# Reading a minibinder's interface with an ArsR regulator

The surface this binder covers is a stretch of helices and loops, where leucines and valines mingle with charged side chains, many of them acidic. It belongs to an ArsR-family DNA-binding transcriptional regulator from Pseudonocardia. All structures and binding effects described here come from computation, not measurement.

Target sequence: MGEQLSSHVADLVEDQPLDGVETVAGAAAELFKALADPLRLQLVGLARQAPDAELCFCDLIEAFPQPQSTLSHHLSVLVKAGVMSRERRGTWSWYRLEPDLVDQINDALSLDGMLHQLLRLEHADNPKLISRDGDLLSRCEPPESAEDDTERA

Starting binder, 89 residues long: SLPDEEQVKGYLNMIKLMKRSLLLQLLEAESEEQKEKLRKNVEKGRRQANALYKVIEELAKDDPEAMKELEKVKKAFNKGMNEIEKHVQ

Each design mutates the parent sequence, meaning the best binder so far. Residues belong to the binder unless identified as the target's.

## E58N

Problem: E58, in helix 2, has no stable contact with the target. Is E58N predicted to harm or help the complex?

Solution: Neither; it is roughly neutral and is not kept. N58 finds no lasting partner either, which probably explains the indifference.

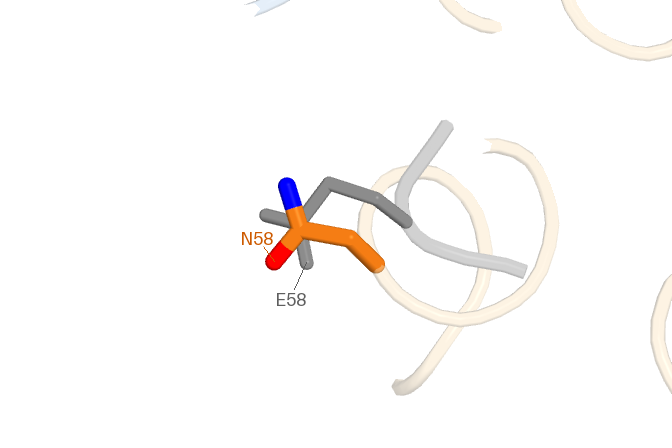
E58N, with the old side chain gray and the new one orange; target residues, blue in close-ups, are too distant to appear. The close-ups each come from a single predicted structure, whose polar contacts are dashed; the text follows the consensus of the predictions, so the two can differ.

## K9Q

Problem: K9, in helix 1, rests against target D19 and T23. For predicted binding, is K9Q an upgrade or a downgrade?

Solution: A sideways move, so K9 stays. Q9 only grazes those residues, suggesting that the lysine's contacts contribute little.

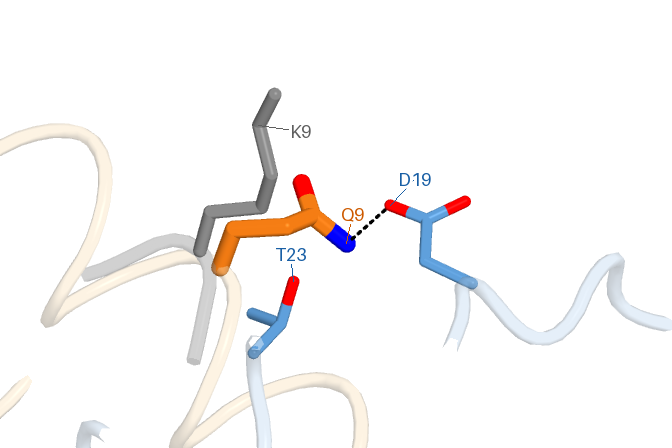
K9Q beside target D19 and T23.

## N13P and S21A

Problem: In helix 1, N13 touches target L18 and V24 and hydrogen-bonds to target T23 and the D19 backbone. S21 brushes target Q117. Categorise the pair's expected effect: affinity-enhancing, affinity-reducing or affinity-neutral.

Solution: Strongly affinity-reducing, and both are discarded. No reliable bound arrangement emerges. Proline cannot donate asparagine's hydrogen bonds and may distort the helix, though S21A could share the blame.

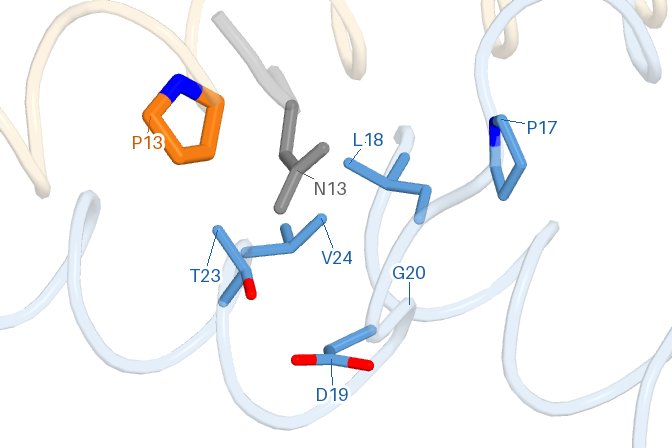
N13P among target L18, D19, T23 and V24.

## K19Y and A51R

Problem: K19, in helix 1, forms a salt bridge with target D15 and a hydrogen bond to the target's L12 backbone. A51, in helix 2, touches target L101. How do these mutations affect the modelled bound state?

Solution: It is stabilised, and both enter the parent sequence. Y19 loses the salt bridge but keeps the backbone bond and lies against target L12 and Q16. R51 reaches target E98 and hydrogen-bonds to target Q104. The ring's broader surface, a positive charge near acidic residues, or both may be responsible.

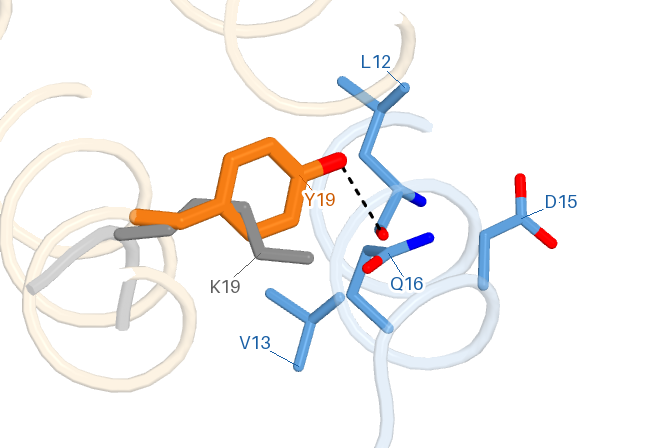
K19Y with target L12, V13, D15 and Q16.

## K9E and R51E

Problem: K9 now leans on target T23, while R51 meets target E98 and Q104. Is binding predicted to be tighter or looser when both become glutamate?

Solution: Much looser, so neither is kept. The binder has no dependable placement. Both charge reversals lie near acidic target residues, making repulsion plausible at either site.

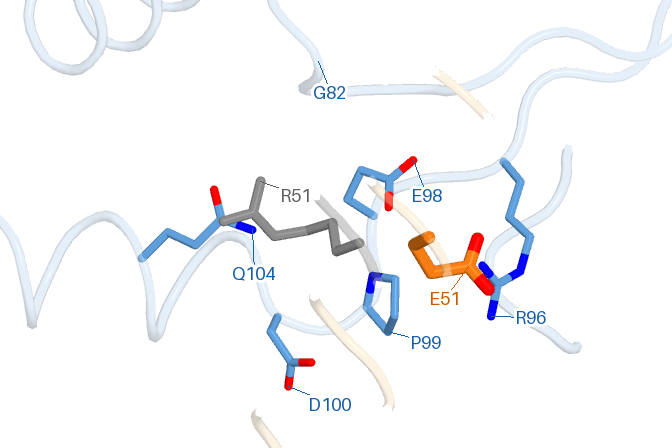
R51E near target R96, E98, D100 and Q104.

## R20K and E83N

Problem: R20, in helix 1, lies against target V13 and L18. E83, in helix 3, hydrogen-bonds to target H8 and touches target L12. Describe the pair's predicted binding consequence.

Solution: Decline. It is a large one, leaving the complex's geometry uncertain and the parent sequence unchanged. Both replacements are shorter and may fail to reach their partners, but their effects cannot be separated.

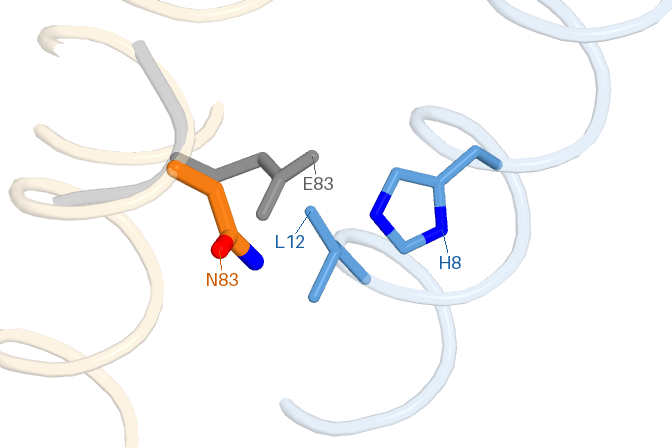
E83N overlaid on the earlier pose, with target H8 and L12.

## V73Y and A76M

Problem: In helix 3, V73 skims target Q16 and A76 sits against it. Is enlarging both expected to harm or help the complex?

Solution: It is very harmful, and the small residues stay. No convincing complex is found. Perhaps the added bulk crowds the target loop or the binder's own helices.

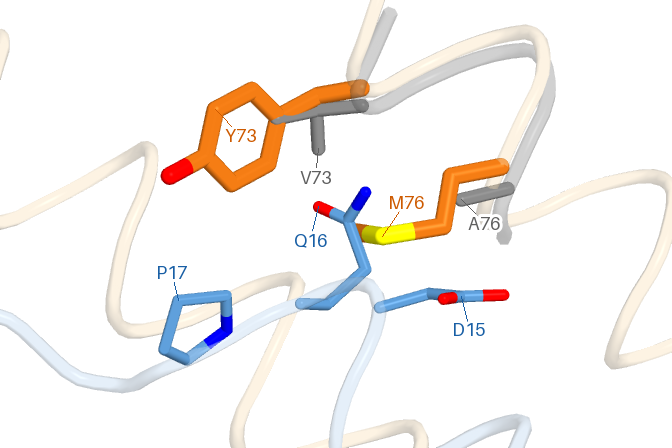
V73Y and A76M overlaid on the earlier pose, with target D15, Q16 and P17.

## E6H and N13H

Problem: In helix 1, E6 grazes target T23. N13 hydrogen-bonds to that threonine and the backbone of target D19 and G20. Are two histidines an upgrade or a downgrade for computed binding?

Solution: An upgrade, and both are carried forward. H6 only brushes target E22. H13 nestles among target L18, E22, T23 and V24, hydrogen-bonding to target E122 and the E22 backbone. A ring that both packs and bonds seems suited to this mixed pocket, although neither mutation is tested alone.

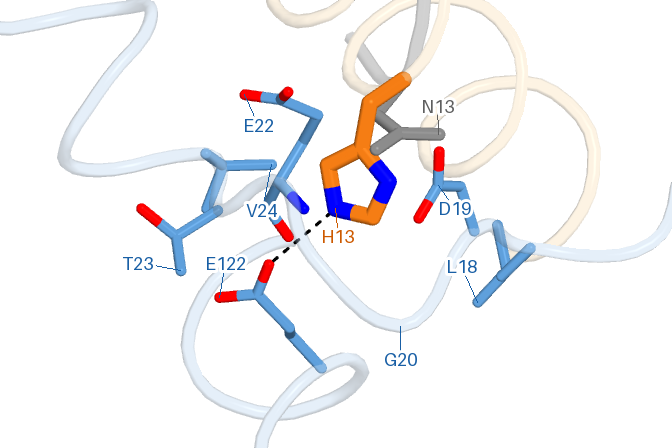
N13H among target L18, E22, T23, V24 and E122.

## R20W

Problem: R20 now contacts target V13, L18 and L121. Does R20W enhance predicted affinity, reduce it or leave it alone?

Solution: It reduces it sharply, so R20 remains. No trustworthy binding mode appears. Despite the hydrophobic neighbours, a rigid indole may not fit where the slender, flexible arginine does.

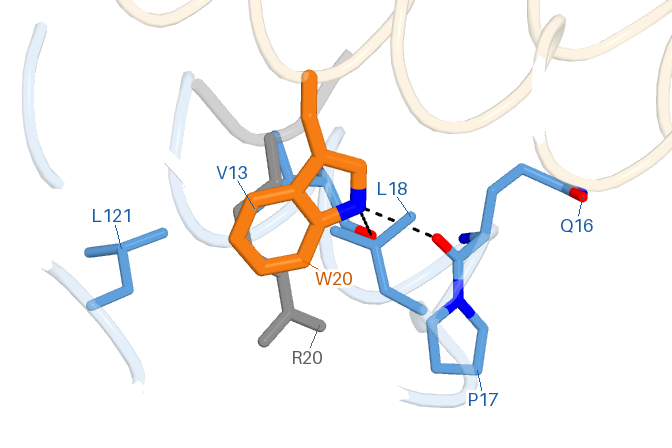
R20W with target V13, L18 and L121.

## Q7D

Problem: Q7, in helix 1, hydrogen-bonds to target E30 and the target's K80 backbone. How would you characterise the impact of Q7D on the modelled bound state?

Solution: It is greatly destabilised, and Q7 stays. The binder's position becomes uncertain. Aspartate is shorter, lacks the amide's hydrogen-bond donor and probably repels target E30.

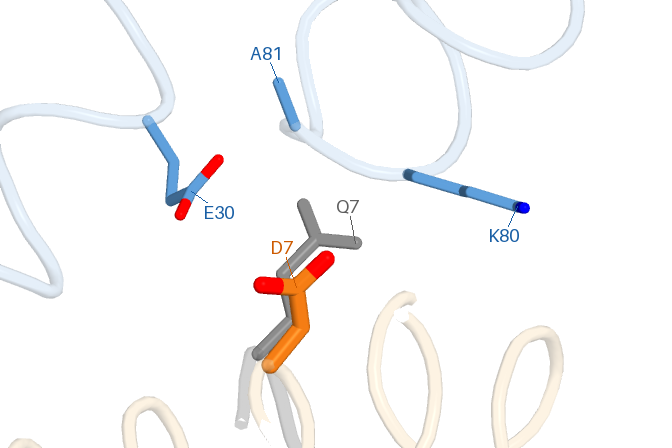
Q7D overlaid on the earlier pose, with target E30, K80 and A81.

## D4W and Q7H

Problem: D4, in helix 1, forms a salt bridge with target K80, while Q7 links that residue's backbone to target E30. Should we expect tighter or looser binding after D4W and Q7H?

Solution: Looser, and the pair is dropped. W4 has no consistent partner. H7 still hydrogen-bonds to target E30 and touches target K80, but without the backbone bond. Losing that bond or the salt bridge could explain the setback.

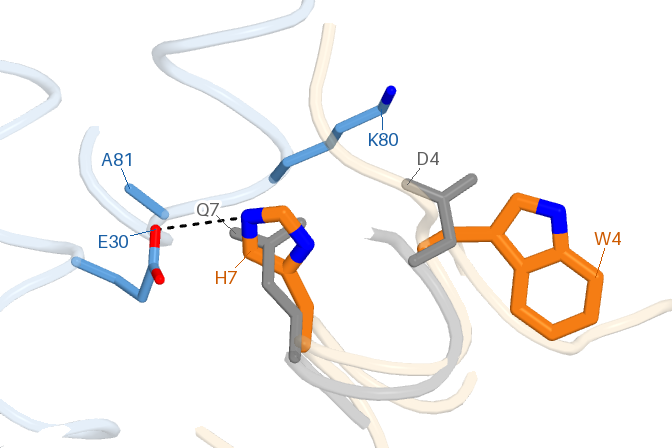
D4W and Q7H with target E30, K80 and A81.

## K9L and Y11D

Problem: In helix 1, K9 touches target E22, while Y11 rests on target E30 and hydrogen-bonds to the target's K80 backbone. What verdict describes the pair's effect on computed binding?

Solution: Decline. The fall is steep, and neither mutation is retained. Both new residues lack stable contacts, and the binder shifts, separating H13 from target L18. Placing aspartate near target E30 may contribute, as may losing the ring or the lysine.

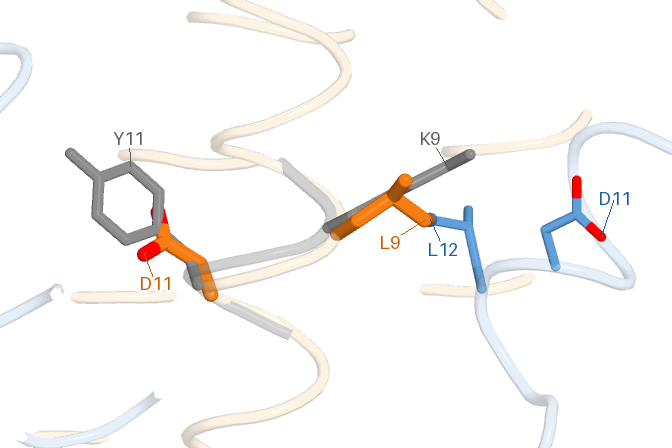
K9L and Y11D with target D11 and L12, the old binder overlaid on the new pose.

## Y11I

Problem: Y11, with the same contacts to target E30 and K80, now changes alone. Is isoleucine predicted to be harmful or helpful?

Solution: Very harmful, so Y11 stays. No well-defined complex results. Together with the Y11D design, this suggests that the site needs tyrosine's reach, ring or hydroxyl, beyond simple hydrophobicity.

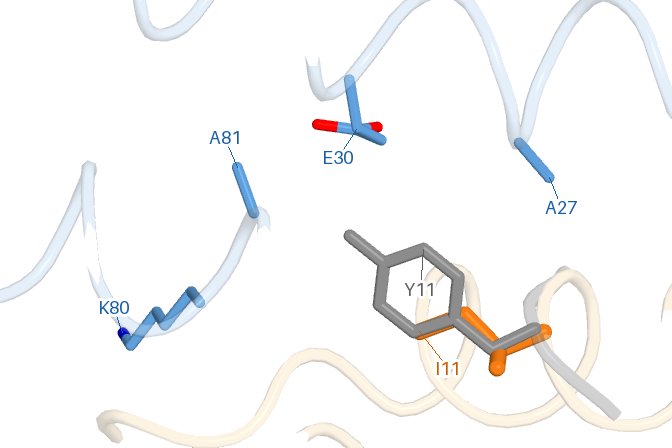
Y11I overlaid on the earlier pose, with target A27, E30, K80 and A81.

## L26F and K79Q

Problem: L26, in helix 1, contacts target L5, and K79, in helix 3, lies along target L12. For modelled binding, is this design an upgrade or a downgrade?

Solution: A downgrade, and it is set aside. F26 touches target M1 as well as L5, but Q79 leaves target L12 and merely skims target H8. H13 also loses its hold on target E22. These losses may outweigh the added packing.

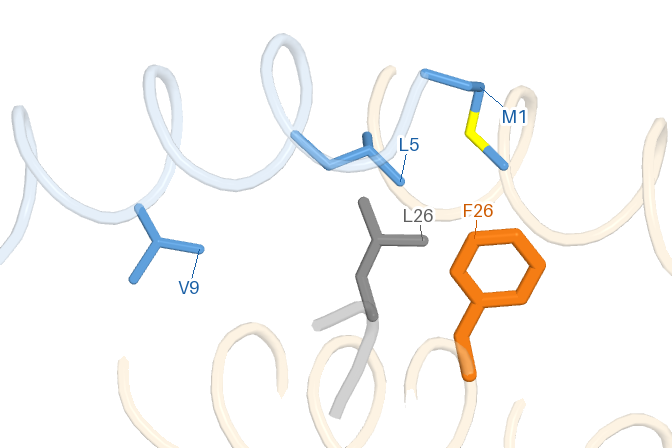
L26F beside target M1, L5 and V9.

## L24Y

Problem: L24, in helix 1, scarcely reaches target L121. Categorise the prediction for L24Y: affinity-enhancing, affinity-reducing or affinity-neutral.

Solution: Affinity-enhancing, and it joins the parent sequence. Y24 settles against target V9, V13 and L121, while R20 loses contact with that leucine. The larger ring probably covers a hydrophobic patch that L24 could not span.

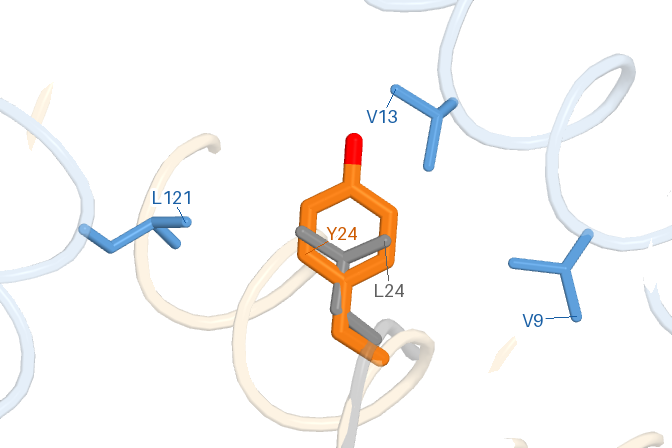
L24Y with target V9, V13 and L121.

## What the target wants

The best design carries E6H, N13H, K19Y, L24Y and A51R. It is predicted to bind far better than the starting binder, through a confidently modelled interface.

Final sequence: SLPDEHQVKGYLHMIKLMYRSLLYQLLEAESEEQKEKLRKNVEKGRRQANRLYKVIEELAKDDPEAMKELEKVKKAFNKGMNEIEKHVQ

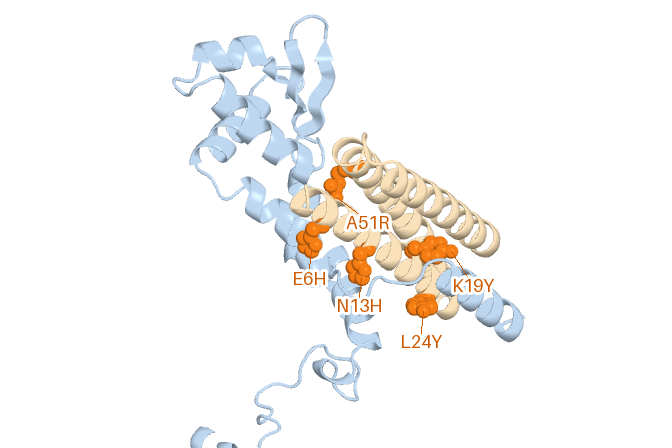
The final complex, with the target pale blue, the binder pale orange and the mutated side chains as orange spheres.

Helix 1 carries most of the interface. The predictions favour hydrogen-bond donors with enough reach at Q7 and Y11, facing target E30 and K80. Further along, they favour tyrosine at 24, which joins L23, L26 and L27 in covering the hydrophobic face of the target's N-terminal helix. Hydrogen-bonding rings at 13 and 19 also appear suitable, as does helix 2's R51 near target D100 and Q104, though each arrives in a paired mutation. Helix 3 adds support through a small A76 and the long side chains of K79 and E83.

The predictions argue against aspartate at 7, isoleucine at 11 and tryptophan at 20. With less certainty about individual causes, they also discourage proline at 13, added bulk at 73 and 76, loss of the D4 salt bridge, and new negative charges facing the target's acidic patches.